# Designing a minibinder against an ArnR1-like winged helix-turn-helix protein

A glutamate on the target reaches toward a loop of the binder and takes hydrogen bonds from its backbone. Beside it lie tyrosines and a long, largely hydrophobic helical face. The target is an ArnR1-like winged helix-turn-helix domain-containing protein from Sulfolobaceae, possibly shown as just one domain.

Target sequence: MRISFNKRKRTEYQIMFQILDALSKGPLPKTKLMYKADLTYVVSEKYLPYLQNIGAIKKDKELYYITEKGYEIRNLLETYIRKAEEIKKVLEELKRTIKMKSGDEGVKIKKENKVIKSDR

Starting binder: SEAERRRKQQILRDLADWLPTMPARINEALGLKPGESAVGDPSANREFAELMRVIQELKAELARQQ

Modelled complex:
């Protein structure tokens, strides 16, 4: 079995992280924020009001600002996104070794294994 | 080997214990219940569910090989 974590489309977490990360570098008008976070109009109309409503960003005049809560959320998202990628790699490796042993372990393997350096 | 199997089992247990703690913290900060999404996009919940599913599948496979 193959683990497939398609990376062509951003997850909701990645989109929010990119918005908050862009604003962590300084306040931005909507157009520049959309460019830096790679937002289409539709995506911006979904996420910017949501992030404002929960207090992660604020809009003052024509600029968006990250808040203290926004920094907290940014850091949680960054940690999860990074760790999730690490976990995917670990799981792909484990799957290979576990499934390969299962396929090779017919009658003989149930009683012995020497694929890896010994456990003695 | 038994030692190798135990090591893999421990890795999967550690992942299963740790992995849910991060979405829980994120949901709390976002004001979301488990399984909810910020803007109706299920992608993050699907990614988490797929990771958990694979972890449980591998744990079950190792148990069958014992």

The 66-residue binder lays two helices along the target, and their connecting loop meets that glutamate, Glu12. Nothing here was tested at the bench: all structures and effects on binding are computed. Each candidate makes substitutions in the reference, the best binder so far, and is compared with it.

## Ser43 to Ala

Binder Ser43, in the second helix, touches target Thr11 and hydrogen-bonds to the backbone of Glu12. What happens without its hydroxyl?

Prediction: The substitution is predicted to weaken binding. Alanine makes no lasting contact, the binder shifts, and its distant Lys8 loses target Leu94 and Thr97. The hydroxyl probably helps fix the binder's position.

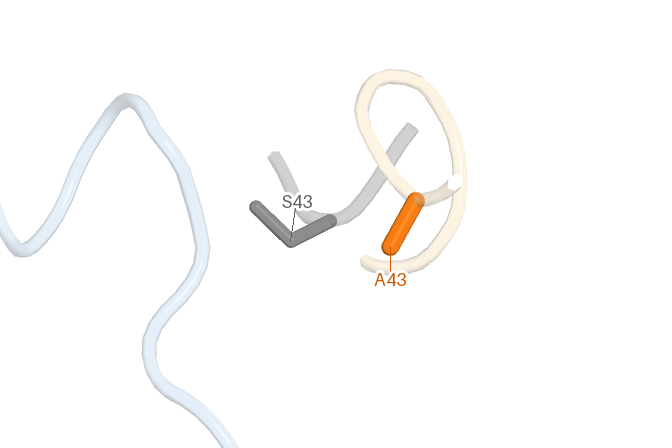
Ser43 to Ala, with the old binder overlaid on the new pose, old side chain gray and new orange; target residues, blue in these views, are too distant to appear. Only one of the repeated predictions is pictured each time, with dashes for its possible hydrogen bonds; the text follows the consensus of the predictions, so the two can differ.

## Ser1 to Lys, Ala38 to Leu, Asp41 to Thr

Binder Ser1 grazes target Lys101. In the loop, Ala38 hydrogen-bonds through its backbone to target Glu12 and touches Met16 and Tyr50, while Asp41 rests against Glu12. How does this trio fare?

Prediction: It is far inferior by the score. Lys1 finds no steady partner, and Thr41 stays against target Glu12. Leu38 touches target Tyr47 and Tyr50, but both it and binder Val39 lose their backbone bonds to Glu12. A disturbed loop is plausible, though no single substitution can be blamed.

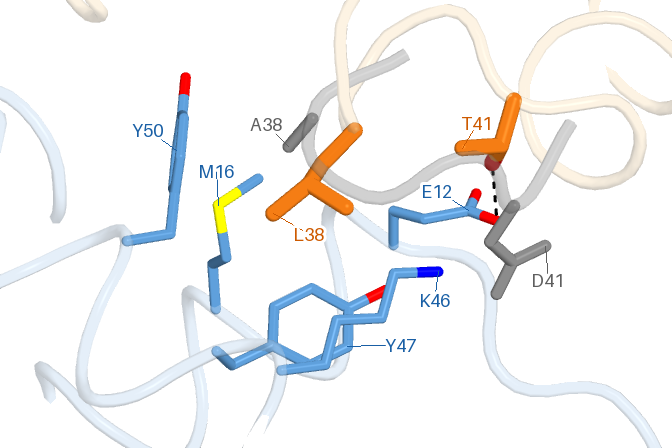
Ala38 to Leu and Asp41 to Thr, with target Glu12, Met16, Lys46, Tyr47 and Tyr50.

## Asp41 to Ser

Binder Asp41 places one carboxylate against another, that of target Glu12. What does a small neutral residue do here?

Prediction: The calculation disfavors it. Ser41 makes a backbone hydrogen bond to target Glu12, but binder Ala38 and Val39 lose theirs. Preserving the loop's arrangement seems to matter more than simply removing a charge.

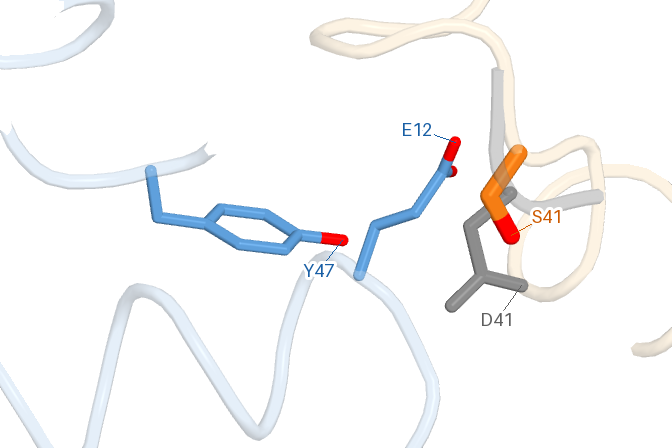
Asp41 to Ser, with target Glu12 and Tyr47.

## Leu15 to Ile

Binder Leu15, in the first helix, lies against target Ile87. Does moving its branch point matter?

Prediction: Isoleucine is predicted to strengthen binding, and this candidate becomes the reference. Ile15 keeps target Ile87, and binder Leu19 gains Tyr80, although binder Glu50 and Leu51 lose target Phe5. Branching nearer the backbone may seat the helix better on this hydrophobic face.

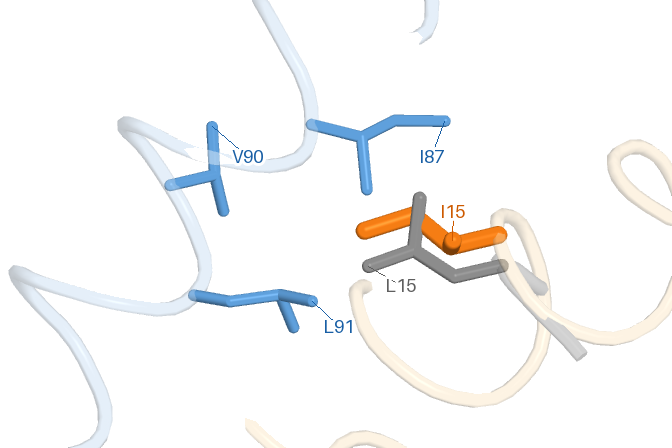
Leu15 to Ile, with target Ile87, Val90 and Leu91.

## Trp18 to Phe, Ala38 to Phe, Val39 to Gly

Binder Trp18 covers target Tyr80, Lys83 and Ile87. Ala38 touches target Met16 and Tyr50, Val39 meets Lys46, Tyr47 and Tyr50, and both backbones bond to Glu12. What follows from redistributing this bulk?

Prediction: The candidate is strongly disfavored by the calculation. The pose moves, and Phe18 touches only target Thr79. Phe38 spreads onto target Lys46 and Tyr47, while Gly39 loses its Glu12 bond and nearly all packing. The smaller ring and the flexible glycine could each contribute.

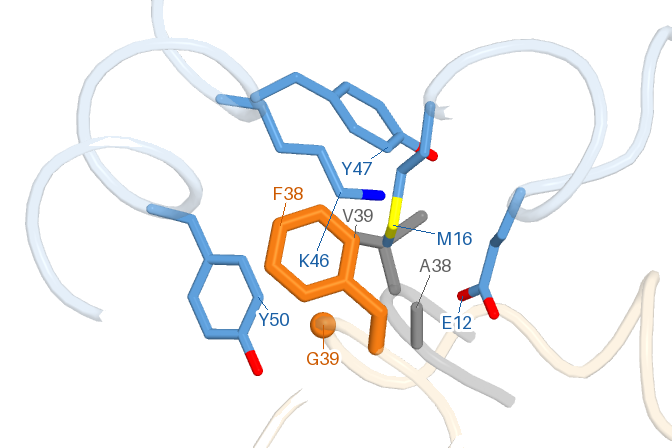
Ala38 to Phe and Val39 to Gly, with target Glu12, Met16, Lys46, Tyr47 and Tyr50.

## Pro23 to Leu, Phe48 to Val, Leu58 to Tyr

Binder Pro23 rests on target Tyr80, which Phe48 only brushes. Leu58, in the second helix, sits against target Lys95 and Ile98. How do the replacements compare?

Prediction: Together they are predicted to weaken binding sharply. Leu23 and Val48 both reach target Tyr13 and Tyr80, but Tyr58 moves to Leu94. The binder is displaced, and its Val39 loses the Glu12 bond. The new packing apparently fails to compensate, and the individual effects remain unresolved.

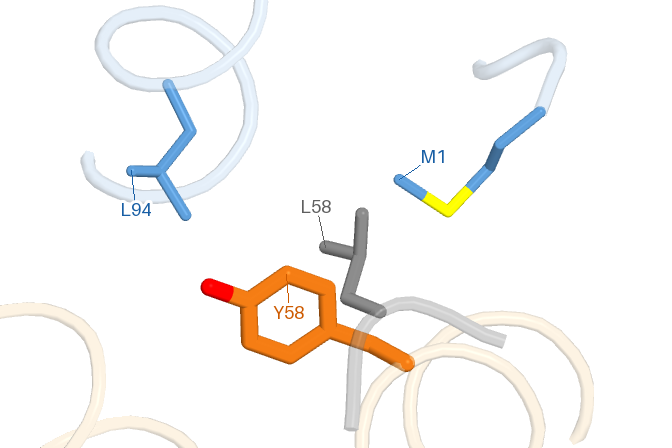
Leu58 to Tyr, with the old binder overlaid on the new pose, beside target Met1 and Leu94.

## Leu19 to Gln

Binder Leu19 lies against the ring of target Tyr80. What does a polar side chain of similar size do?

Prediction: Glutamine is much inferior by the score. It holds no steady contact, binder Pro23 also leaves target Tyr80, and binder Leu58 and Glu61 leave Ile98. Binder Glu47 gains a hydrogen bond to Tyr80. An amide probably suits this nonpolar setting poorly.

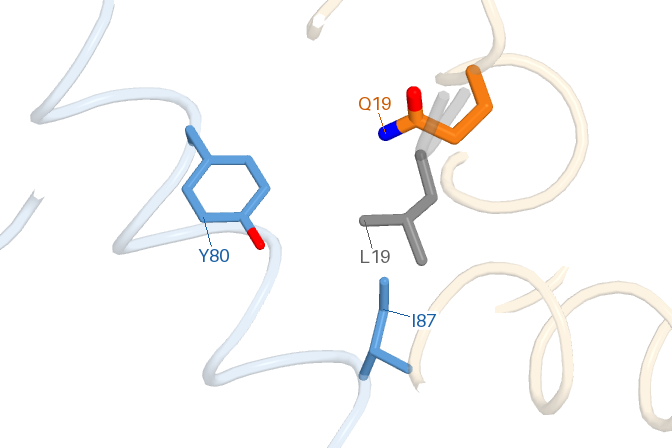
Leu19 to Gln, with target Tyr80 and Ile87.

## Glu61 to Tyr

Binder Glu61, late in the second helix, leans on target Ile98. How does an aromatic ring fare beside this hydrophobic residue?

Prediction: A large loss of binding is predicted. Tyr61 settles on target Leu94 in an altered pose, while binder Lys8 and Leu12 lose that same leucine. The ring may compete with the first helix for surface it already covers.

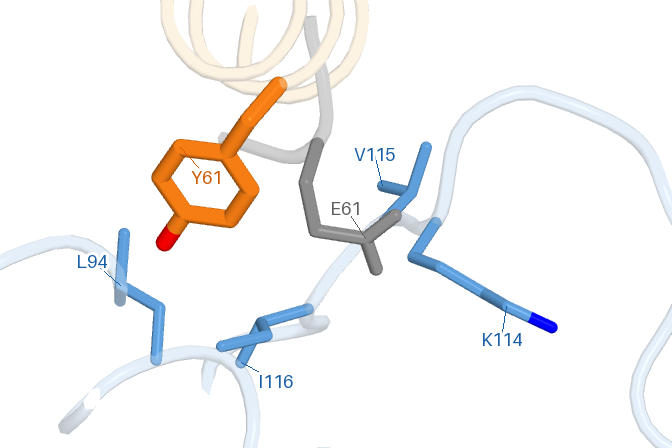
Glu61 to Tyr, with the old binder overlaid on the new pose, beside target Leu94, Lys114, Val115 and Ile116.

## Val39 to Ile

Binder Val39 bonds through its backbone to target Glu12 and nestles against Lys46, Tyr47 and Tyr50. What does an extra carbon change?

Prediction: The score is essentially level, so valine stays. Ile39 retains the bond and the packing on those three residues, suggesting that either branched side chain fits. Binder Leu19 loses target Tyr80, so losing that contact is unlikely to be the whole explanation for the Gln19 result.

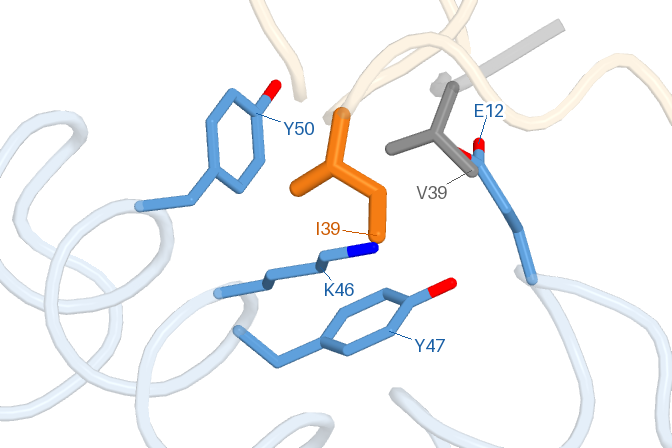
Val39 to Ile, with target Glu12, Lys46, Tyr47 and Tyr50.

## Leu32 to His

Binder Leu32, in the loop, makes only glancing contact with target Tyr50. What does a polar ring bring?

Prediction: The calculation has no clear preference, and leucine is retained. His32 hydrogen-bonds to target Tyr50, but binder Leu30 loses its own backbone bond to that tyrosine and its contact with Met16. The gain and losses may roughly cancel.

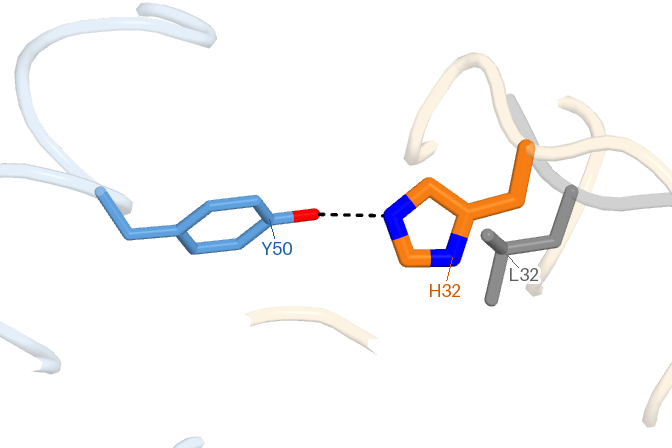
Leu32 to His, with target Tyr50.

## Trp18 to Leu, Arg25 to Val, Ile26 to Trp

Along the binder's first helix, Trp18 covers target Tyr80, Lys83 and Ile87, Arg25 touches Leu76, and Ile26 fits among Tyr13, Leu76, Leu77 and Tyr80. What happens when the tryptophan changes places?

Prediction: This combination is heavily disfavored by the calculation. Leu18 has no lasting contact, while Val25 keeps target Leu76. Trp26 hydrogen-bonds to target Tyr13 and reaches Met16 and Ile73, but gives up Leu76 and Tyr80. Reduced cover of Tyr80 is a possible cause, with no substitution isolated.

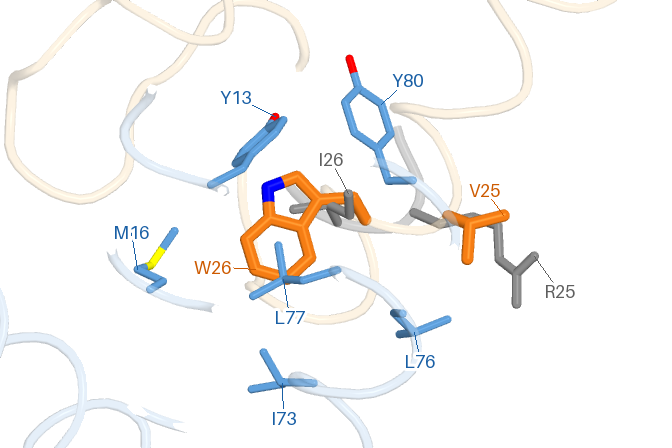
Ile26 to Trp and Arg25 to Val, with target Tyr13, Met16, Ile73, Leu76, Leu77 and Tyr80.

## Lys8 to Phe, Leu12 to Met, Glu57 to Thr

Binder Lys8 and Leu12 both touch target Leu94, and Lys8 hydrogen-bonds to Thr97. Binder Glu57 has no steady partner. How does a less charged set compare?

Prediction: The score places it far below the reference. Phe8 turns to target Val90 and Glu93, and neither Met12 nor Thr57 holds a contact. The set probably suffers from giving up the grip on target Leu94 and Thr97.

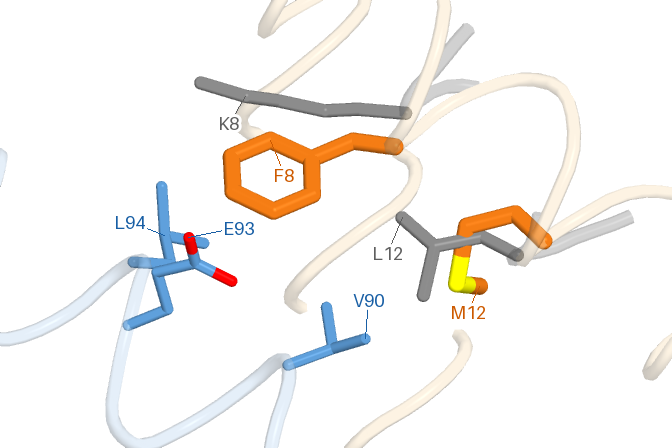
Lys8 to Phe and Leu12 to Met, with the old binder overlaid on the new pose, beside target Val90, Glu93 and Leu94.

## Ile15 to Val

Binder Ile15 sits against target Ile87. What is the effect of trimming a carbon?

Prediction: Predicted binding is about unchanged, and isoleucine remains. Val15 still touches target Ile87. Both residues branch next to the backbone, unlike leucine, which suggests that shape matters more than length here.

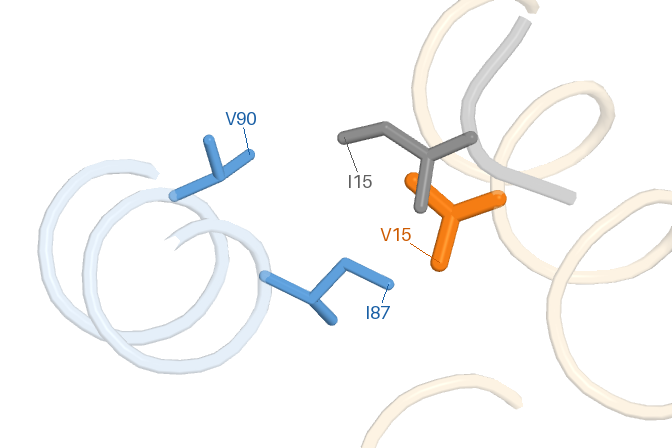
Ile15 to Val, with target Ile87 and Val90.

## Arg64 to Glu

Binder Arg64, near the end of the second helix, has no lasting target contact. Does reversing its charge register?

Prediction: The two score about alike, so arginine stays. Glu64 also finds no partner, and binder Glu61 slips off target Ile98. The position probably faces mostly solvent.

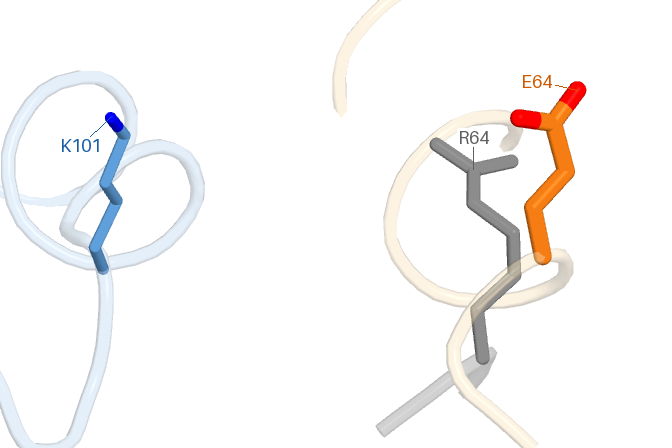
Arg64 to Glu, with target Lys101.

## Ile26 to Thr

Binder Ile26 is surrounded by target Tyr13, Leu76, Leu77 and Tyr80. How does a smaller, polar, similarly branched residue do?

Prediction: Threonine is predicted to weaken binding. It keeps target Tyr13 and Leu77 but loses Leu76 and Tyr80, although binder Asn27 gains a hydrogen bond to Tyr13. It likely fills this hydrophobic hollow less well.

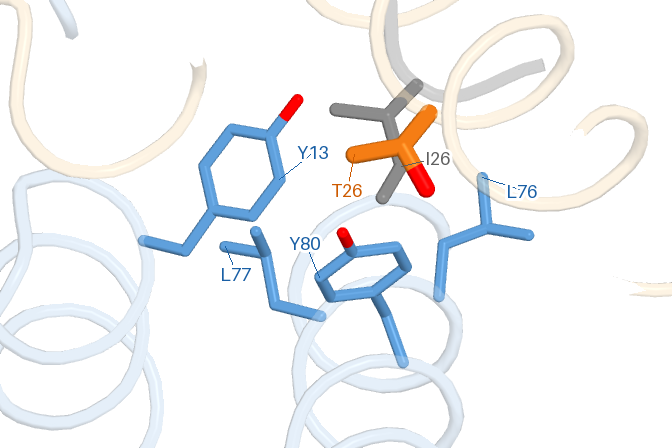
Ile26 to Thr, with target Tyr13, Leu76, Leu77 and Tyr80.

## Arg25 to Ile, Ala44 to Tyr, Glu57 to Gln

Binder Arg25 touches target Leu76, Ala44 sits against Tyr13, and Glu57 has no steady partner. What comes of changing all three?

Prediction: The result is markedly inferior by the score. Ile25 keeps target Leu76, and Gln57 remains unengaged. Tyr44 adds target Tyr80, but binder Ser43 loses its bond to the Glu12 backbone. Crowding at position 44 is plausible, though not isolated here.

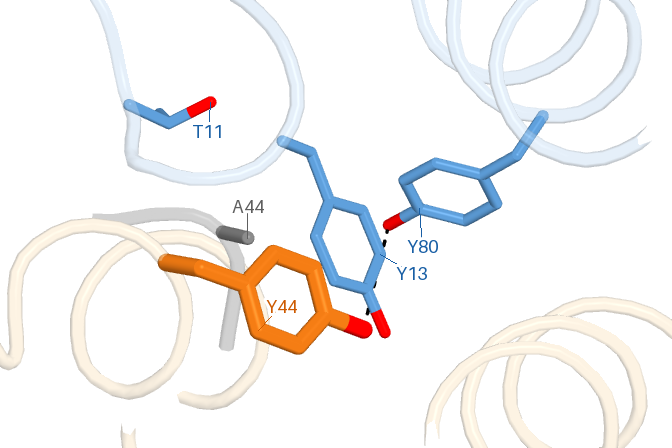
Ala44 to Tyr, with target Thr11, Tyr13 and Tyr80.

## Ala44 to Lys

The methyl of binder Ala44 meets target Tyr13, next to Glu12. What does a long, positive side chain do here?

Prediction: The calculation strongly disfavors lysine. It forms a salt bridge with target Glu12 but leaves Tyr13. The binder shifts, and its first helix loses contacts with target Leu94 and Ile87. Together with the tyrosine candidate, this suggests that position 44 needs to stay small.

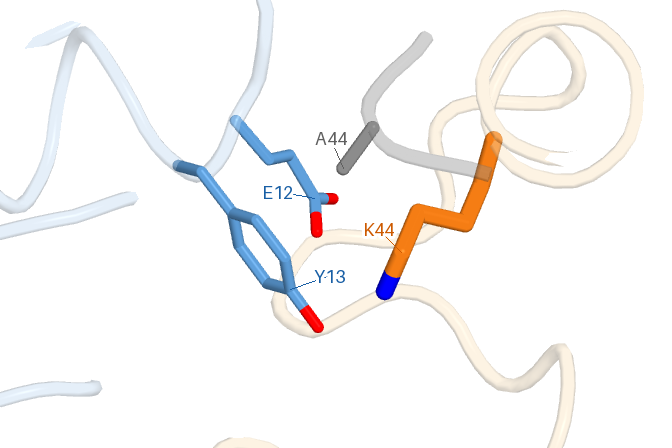
Ala44 to Lys, with the old binder overlaid on the new pose, beside target Glu12 and Tyr13.

## Pro23 to His, Asp41 to Asn, Leu51 to Met

Binder Pro23 touches target Tyr80, and Leu51 touches Lys88. Asp41 makes a backbone hydrogen bond to target Glu12, with their like charges close together. How does this set compare?

Prediction: It is superior by the score and becomes the reference. His23 moves to target Tyr13. Asn41 stays against target Glu12, without that backbone bond, and hydrogen-bonds to Tyr47. Met51 spans target Phe5, Ala84, Lys88 and Leu91, while binder Met22 and Arg25 lose Leu76.

Asparagine removes the repulsion while keeping aspartate's shape, as serine does not, and flexible methionine may fill its hollow better. Credit belongs to the three together.

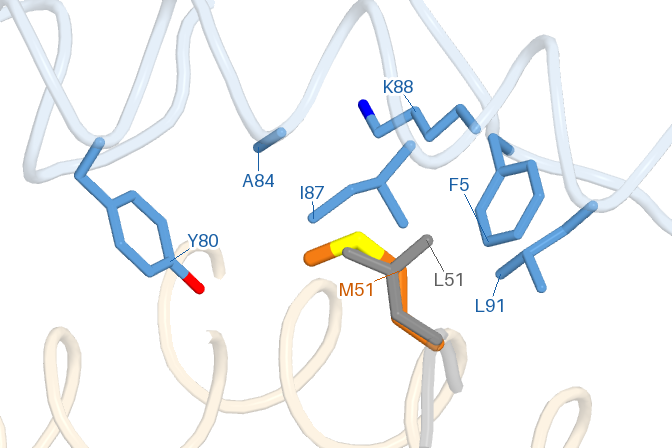
Leu51 to Met, with target Phe5, Tyr80, Ala84, Ile87, Lys88 and Leu91.

## Ile11 to Phe, Ser37 to Leu, Met51 to Arg

Binder Ile11 skims target Val90 and Leu94, and Ser37 skims Glu12. Met51 lies among target Phe5, Ala84, Lys88 and Leu91. What do larger side chains bring?

Prediction: Weaker binding is predicted, and the reference stands. Phe11 engages target Val90, Leu94, Glu112 and Ile116, while Leu37 has no steady contact. Arg51 bonds to the backbone of target Ala84 but loses Phe5 and Leu91 and brings its positive charge near Lys88. That mismatch may contribute, as may binder Ala38 losing its Glu12 bond.

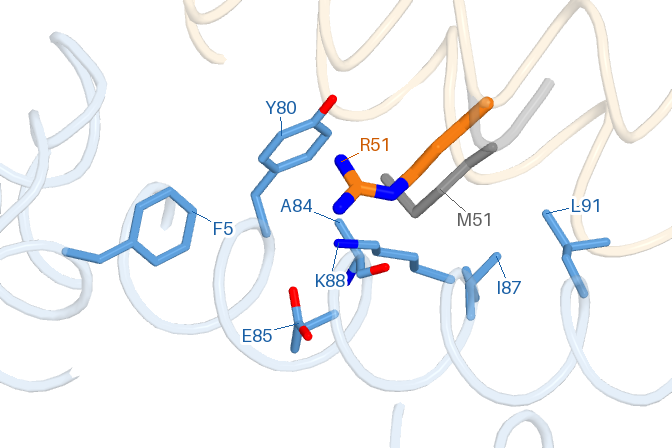
Met51 to Arg, with target Phe5, Tyr80, Ala84, Glu85, Ile87, Lys88 and Leu91.

## The resulting binder

The best design overall carries Leu15 to Ile, Pro23 to His, Asp41 to Asn and Leu51 to Met. It is superior to the start by the score, and its interface is confidently predicted.

Final binder: SEAERRRKQQILRDIADWLPTMHARINEALGLKPGESAVGNPSANREFAEMMRVIQELKAELARQQ

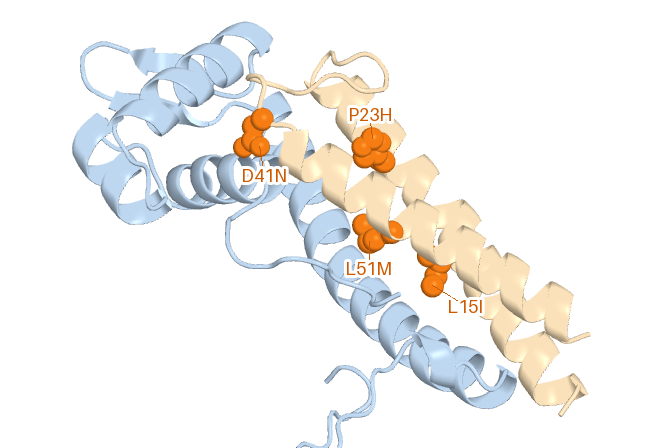
The whole final complex, target pale blue and binder pale orange, with side chains that differ from the start as orange spheres.

## What the predictions favor for this target

Around target Glu12, the predictions favor backbone hydrogen bonds from binder positions 38 and 39, a serine hydroxyl at 43 and a small residue at 44. Valine or isoleucine at 39 suits target Tyr47 and Tyr50.

Along the target's hydrophobic face, they favor isoleucine or valine at binder position 15 against Ile87, leucine at 19 near Tyr80, and isoleucine at 26 among Tyr13, Leu76, Leu77 and Tyr80. Binder His23, Asn41 and Met51 are supported as a group. Binder Trp18, Lys8, Leu12 and Leu58 also carry the interface, covering the target from Tyr80 to Ile98, though they are changed only in combinations.

The predictions argue against polar residues at binder positions 19 and 26, serine at 41, bulk at 44 and tyrosine at 61. Arginine at 51, beside target Lys88, is also suspect. A new salt bridge or ring contact is not favored when it comes with the loss of existing packing or of the loop's hydrogen bonds.